Designing an antibody against a Kazal-like domain

The target is a Kazal-like domain-containing protein from Bacteroidota, and the sequence shown may be just one domain of it.

Target sequence: MKKISAVFILLSIITFSSCSKYKNDGCIDEKRIKENAPCNKMLLPVCGCNGKTYGNACVAENAGVLSWKEGKCN

The binder is an antibody Fv with a heavy chain (HC) and a light chain (LC). Numbering runs sequentially along each chain and follows no antibody scheme.

Starting design: VH: QVQLQQSGAEVKKPGESLKISCEASGYSIMDFYVGWVRQMPGKGLEWMGIIVLSDNIIRYSPPFQGQVTITADRSITTAYLEWSSLKASDTAMYYCARGLDIEIEHSKDPWGQGTLVTVSS VL: DIQMTQSPDSLAVSLGERATINCESSQTLYYDPYDRDALAWYQQKPGQPPKLLISWASNRISGVPDRFSGSGSGTSFTLTISSLQAEDVAVYYCQQYDQVPRTFGQGTRLEIK

The site is mostly loop. It centres on target P38 to P45, a stretch in which polar N40 and charged K41 lead into hydrophobic M42, L43 and L44. Target T53, G55, the helix residues A57 and V59, and the charged E70 and K72 also belong to it.

All structures and outcomes here are computed predictions, and none has been tested by experiment. Each design is compared with the template, the best design so far, which at first is the starting design.

1. Gain, loss or no change from HC D101->P? Prediction: no change. The aspartate in CDR-H3 rests against target K41, whereas proline only grazes K41 and L43. Removing an acid beside a lysine might seem costly, but this pair forms no salt bridge in the model. That role belongs to HC E103, which may explain the tolerance. The template keeps D101.

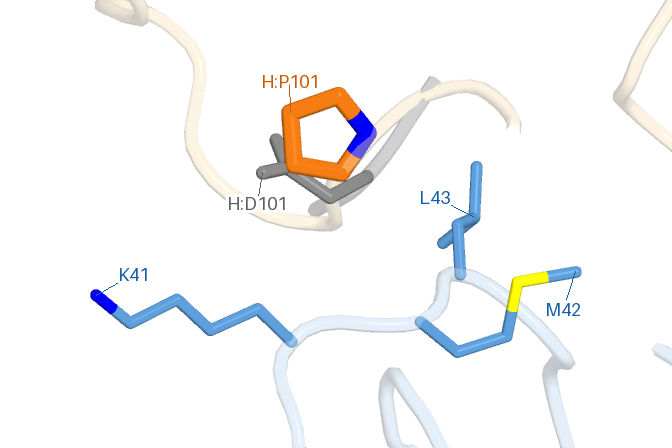
HC D101->P beside target K41, M42 and L43, with the old side chain in gray, the new one in orange and target residues in blue. The close-ups each come from a single predicted structure, whose polar contacts are dashed; some don't hold up in repeat predictions, and the text doesn't count them.

2. How should HC D31->R rank against the template? Prediction: below it. The aspartate in CDR-H1 lies against target K41 and hydrogen bonds to its backbone. The arginine design has no reliable modelled placement, so its contacts cannot be read. Plausibly, a long positive side chain is a poor neighbour for lysine and cannot reproduce the aspartate's bond. D31 stays.

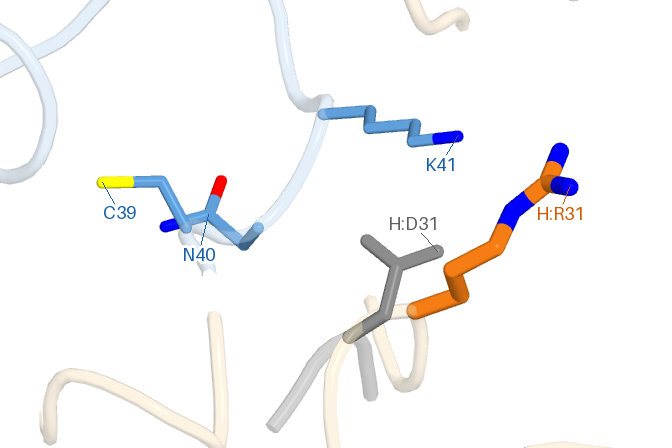
HC D31->R with target C39, N40 and K41.

3. Is HC V52->A together with HC I102->Y likely to harm binding? Prediction: no, likely neutral. In CDR-H2, valine touches target N40, while alanine touches M42, as HC I57 now does too. In CDR-H3, tyrosine keeps the isoleucine's backbone hydrogen bond with target K41 and its packing on K41, L43 and G55, and extends to V59. The two substitutions could each be neutral or could offset one another. Neither is carried forward.

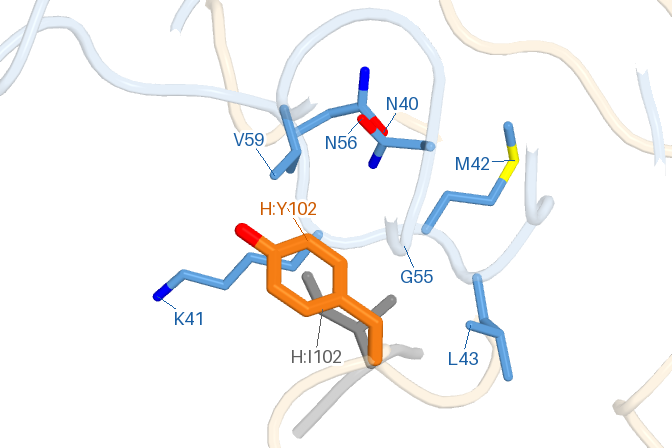
HC I102->Y with target N40 to L43, G55, N56 and V59.

4. Does HC I102->F bring a gain, a loss or no change? Prediction: no change. Phenylalanine still lies against target K41, but the backbone hydrogen bond and the packing on L43 and G55 disappear. The contacts do not explain why so reduced an interaction ranks about the same. The template keeps I102.

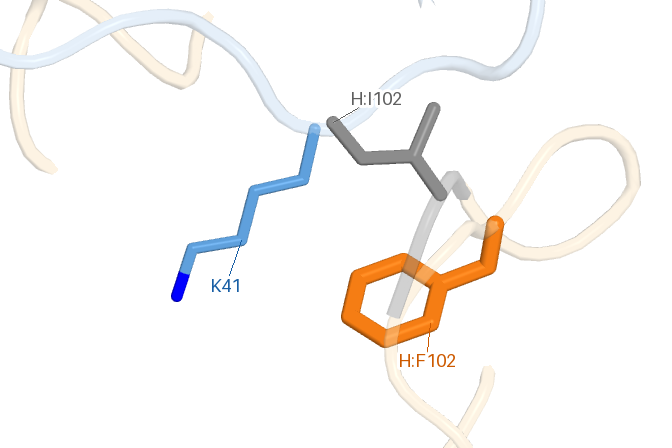
HC I102->F with target K41, the old binder overlaid on the new pose.

5. Where should a design with HC D55->Y and HC D101->Y rank? Prediction: below the template. D55 in CDR-H2 hydrogen bonds to target N40, and D101 sits against target K41. With both small acids replaced by large rings, the model cannot settle on a binding position. Crowding is possible, but the loss cannot be assigned to either tyrosine, and both are dropped.

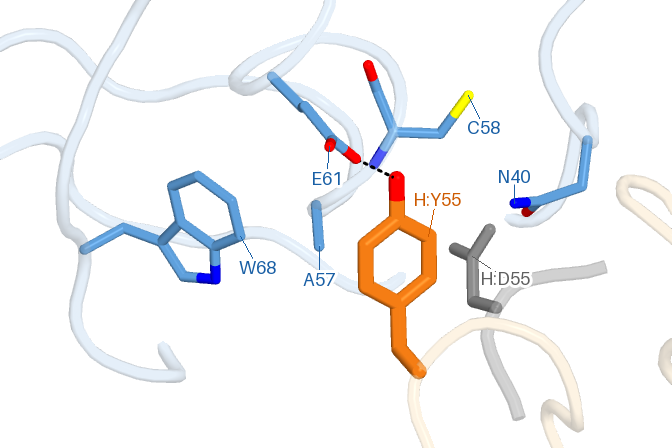
HC D55->Y with target N40, A57, C58, E61 and W68.

6. Are HC I50->N and HC D55->E together likely to be harmful? Prediction: yes, likely harmful. I50 in CDR-H2 provides a hydrophobic contact for target M42, and asparagine makes that position polar. Glutamate keeps the charge of D55 but carries it farther out, perhaps too far for the bond to target N40. No dependable structure emerges to separate these explanations, and the template stands.

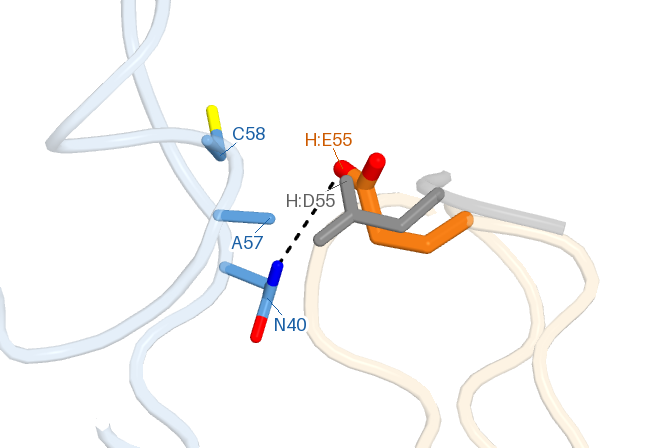
HC D55->E with target N40, A57 and C58.

7. Gain, loss or no change from HC I50->D alone? Prediction: loss. This time position 50 is the only one altered, and the complex again cannot be modelled with confidence. An aspartate in place of the isoleucine that meets target M42 would have to shed water with no compensating charge on the methionine. That suggests the position needs nonpolar chemistry. I50 is retained.

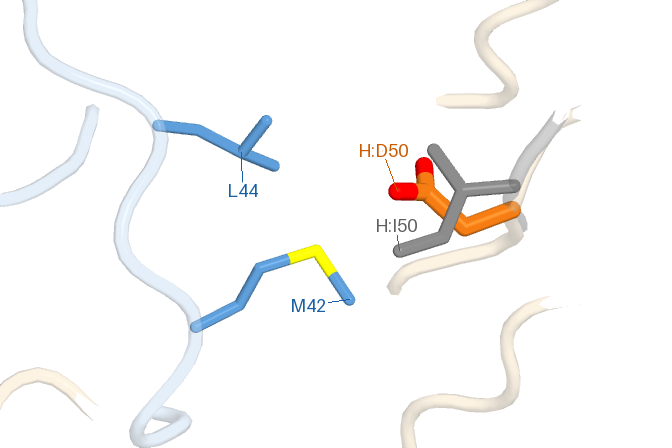
HC I50->D with target M42 and L44.

8. How should HC Y33->E with HC D101->M compare with the template? Prediction: below it. The ring of Y33 in CDR-H1 lies against target K41 and M42, and D101 also touches K41. Glutamate could in principle attract the lysine, but offers little surface to the methionine. The new arrangement is too uncertain to inspect, and the substitution at 101 may contribute as well. Neither is kept.

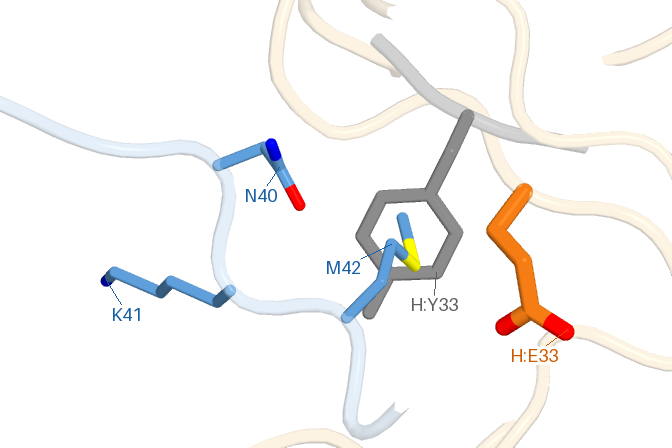
HC Y33->E with target N40, K41 and M42.

9. Is pairing HC I102->L with LC R102->V likely to harm binding? Prediction: yes, likely harmful. HC I102 contacts target K41, L43 and G55, while LC R102 in CDR-L3 hydrogen bonds to the backbone of target L43. The variant yields no trustworthy pose. Valine has no side-chain donor to replace the arginine's, which makes it a reasonable suspect, although leucine's different branching could also matter. The template is unchanged.

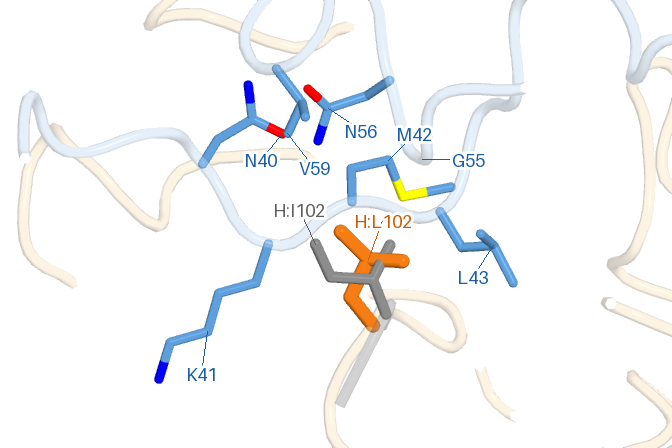
HC I102->L with target N40 to L43, G55, N56 and V59.

10. Is HC D55->N a gain, a loss or no change? Prediction: loss. Asparagine is nearly the same shape as the aspartate that bonds to target N40, but it is uncharged and swaps an acceptor oxygen for a donor group. The model finds no convincing placement, so the cause is unclear. Even a conservative substitution can fare poorly, and D55 remains for now.

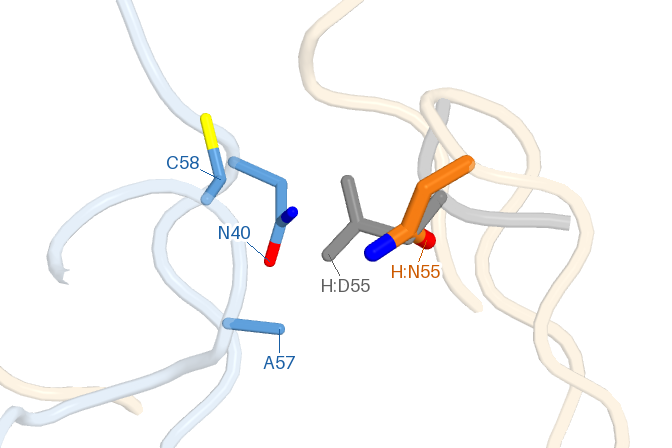
HC D55->N with target N40, A57 and C58, the variant overlaid on the earlier design's pose.

11. How should LC Y31->F rank against the template? Prediction: above it. The tyrosine in CDR-L1 packs against target L43, P45 and T53, with no modelled hydrogen bond to the target from its hydroxyl. Phenylalanine preserves this packing and adds G55. Removing an unpartnered polar group probably lets the ring fit this largely nonpolar patch more comfortably. This design becomes the template.

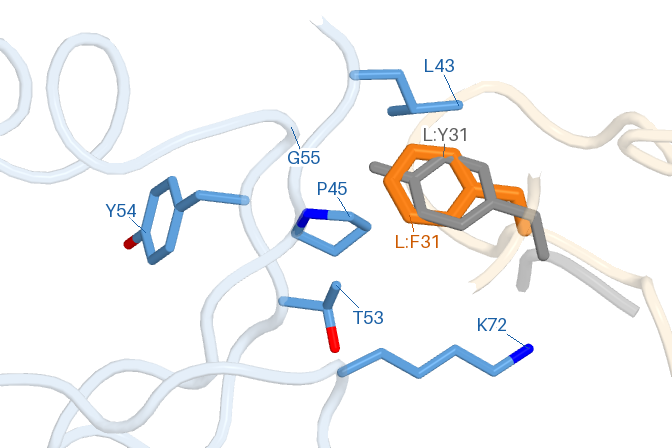
LC Y31->F with target L43, P45, T53, Y54, G55 and K72.

12. Is HC D55->M together with HC I102->M likely to be harmful? Prediction: no, likely beneficial. M55 trades the hydrogen bond to target N40 for packing along N40, N56 and A57. In the current template, I102 touches target K41, M42 and L43. M102 keeps the backbone bond with K41 and touches K41, L43, G55 and V59. Meanwhile, HC D31 stops packing on K41. Flexible, unbranched side chains may follow this surface well, but neither methionine can be credited alone. Both enter the template.

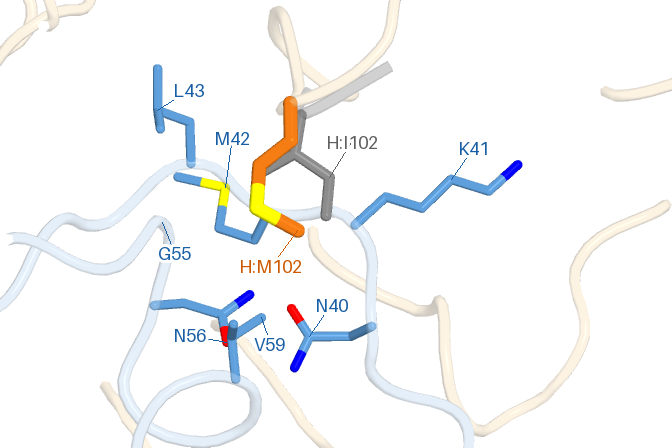
HC I102->M with target N40 to L43, G55, N56 and V59.

13. Gain, loss or no change from HC M55->H? Prediction: loss. Histidine leaves the methionine's contacts with target N40, N56 and A57, instead touching C58 and hydrogen bonding to E61. HC M102 picks up target N56, while HC M30 loses target C39. The new hydrogen bond apparently does not repay the lost packing around N40. M55 stays.

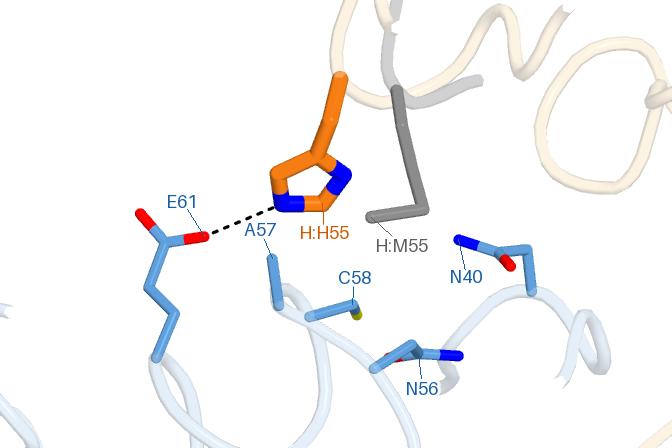
HC M55->H with target N40, N56, A57, C58 and E61.

14. Where should HC I50->Y rank? Prediction: below the template. Tyrosine keeps the contact with target M42 and adds L44, but its neighbours rearrange. HC V52 moves from target M42 to N40, HC M55 loses N40 and gains C58, HC M102 gains N56, and HC M30 loses C39. The ring may be too bulky for this spot. With the earlier polar substitutions, this points to a compact hydrophobic residue, and I50 is kept.

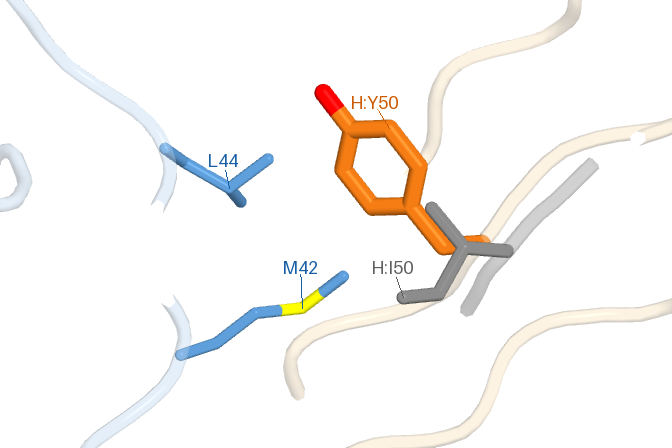
HC I50->Y with target M42 and L44.

15. Is LC P33->S likely to harm binding? Prediction: yes, likely harmful. Proline in CDR-L1 rests on target T53, which serine hardly reaches. LC F31 gains a contact with target K72, and the backbone of LC T28 loses its hydrogen bond to that lysine. Proline may help both by supplying nonpolar surface and by restraining the loop. The template keeps it.

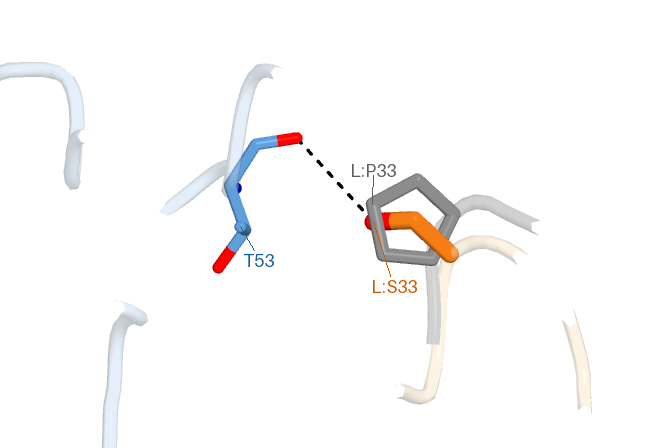
LC P33->S with target T53.

16. Does HC M30->T give a gain, a loss or no change? Prediction: no change. In this template, the methionine in CDR-H1 lies across target P38, C39 and N40, whereas the shorter threonine only brushes N40. The bond from LC T28 to target K72 also disappears. Evidently not every modelled contact carries much weight. M30 remains.

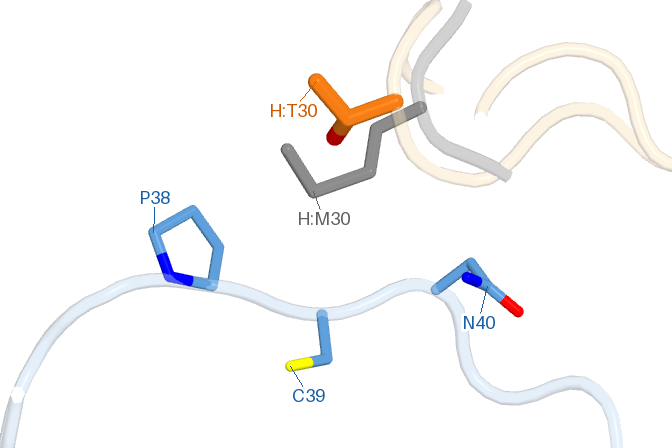
HC M30->T with target P38, C39 and N40.

17. How should LC Y97->V with LC R102->Y rank against the template? Prediction: below it. In CDR-L3, valine largely gives up the packing of Y97 on target L43. Tyrosine at 102 retains the arginine's contact with target M42 and its hydrogen bond to the L43 backbone. Elsewhere, HC M55 loses target N40, LC V100 loses L44, and LC T28 loses its bond to K72. Poorer cover for L43 is a plausible cause, though neither substitution is tested alone. Both are dropped.

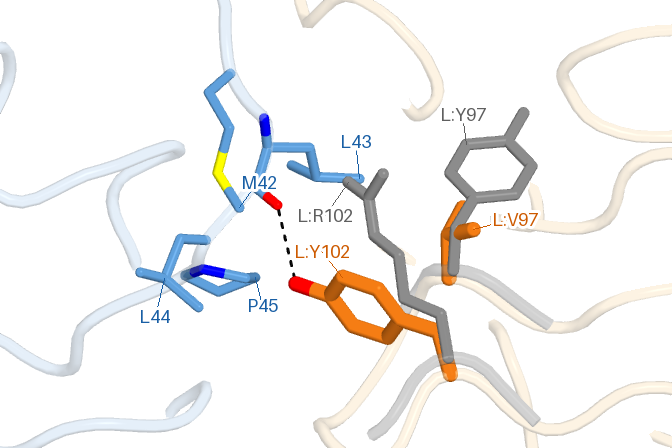
LC Y97->V and LC R102->Y with target M42, L43, L44 and P45.

18. Is LC D98->L likely to be harmful? Prediction: no, likely beneficial. The aspartate in CDR-L3 forms a salt bridge with target K72. Leucine still packs against that lysine, and LC D32 takes over the salt bridge. HC M102 gains target M42, while HC M55 loses A57, HC I57 loses L44, and LC T28 loses its bond to K72. A likely reading is that leucine suits the lysine's hydrocarbon stem while another acid satisfies its charged tip. This design becomes the template.

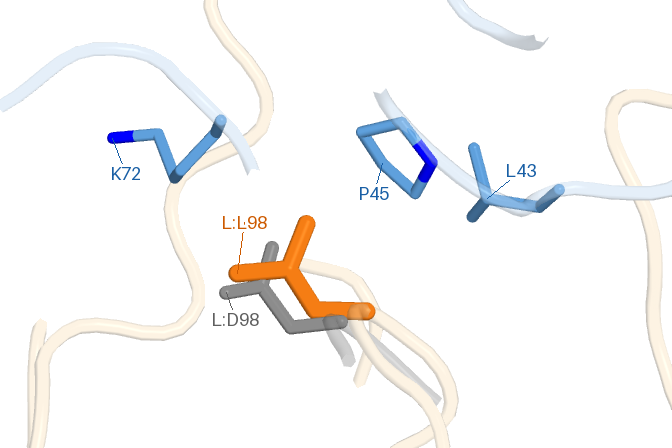
LC D98->L with target L43, P45 and K72.

The best design overall carries HC D55->M, HC I102->M, LC Y31->F and LC D98->L. It is predicted to bind far better than the starting design, and its modelled interface has moderate confidence.

Final design: VH: QVQLQQSGAEVKKPGESLKISCEASGYSIMDFYVGWVRQMPGKGLEWMGIIVLSMNIIRYSPPFQGQVTITADRSITTAYLEWSSLKASDTAMYYCARGLDMEIEHSKDPWGQGTLVTVSS VL: DIQMTQSPDSLAVSLGERATINCESSQTLYFDPYDRDALAWYQQKPGQPPKLLISWASNRISGVPDRFSGSGSGTSFTLTISSLQAEDVAVYYCQQYLQVPRTFGQGTRLEIK

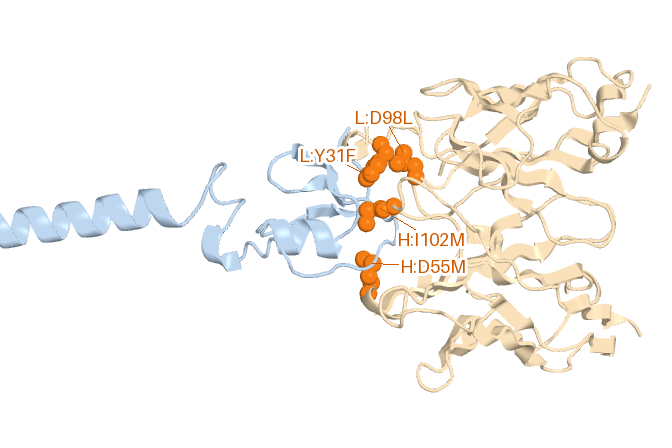
The whole final complex, with the target in pale blue, the binder in pale orange and side chains that differ from the start as orange spheres.

What does this target want from a binder? The predictions favor nonpolar cover for target M42 to P45 and nearby T53. That means a compact hydrophobic side chain at HC 50, phenylalanine over tyrosine at LC 31, and proline at LC 33. The rings of HC Y33 and LC Y97 also seem worth keeping, though each is only replaced alongside another substitution. Methionines at HC 55 and HC 102 are favored as a pair, the first beside target N40 and the second spanning K41 to L43 and G55.

Around that packing, the best model keeps polar partners for the target's backbone and charges. HC D31 and the backbone of HC M102 bond to the K41 backbone, and LC R102 bonds to that of L43. HC E103 pairs with target K41, and HC R59 with E70. At target K72, the predictions favor leucine at LC 98, with LC D32 supplying the acid.

The substitutions to avoid, on these predictions, are arginine at HC 31, aspartate or bulky tyrosine at HC 50, asparagine or histidine at HC 55, and serine at LC 33. Threonine at HC 30, proline at HC 101 and phenylalanine at HC 102 appear tolerated where they are tried, but bring no predicted advantage.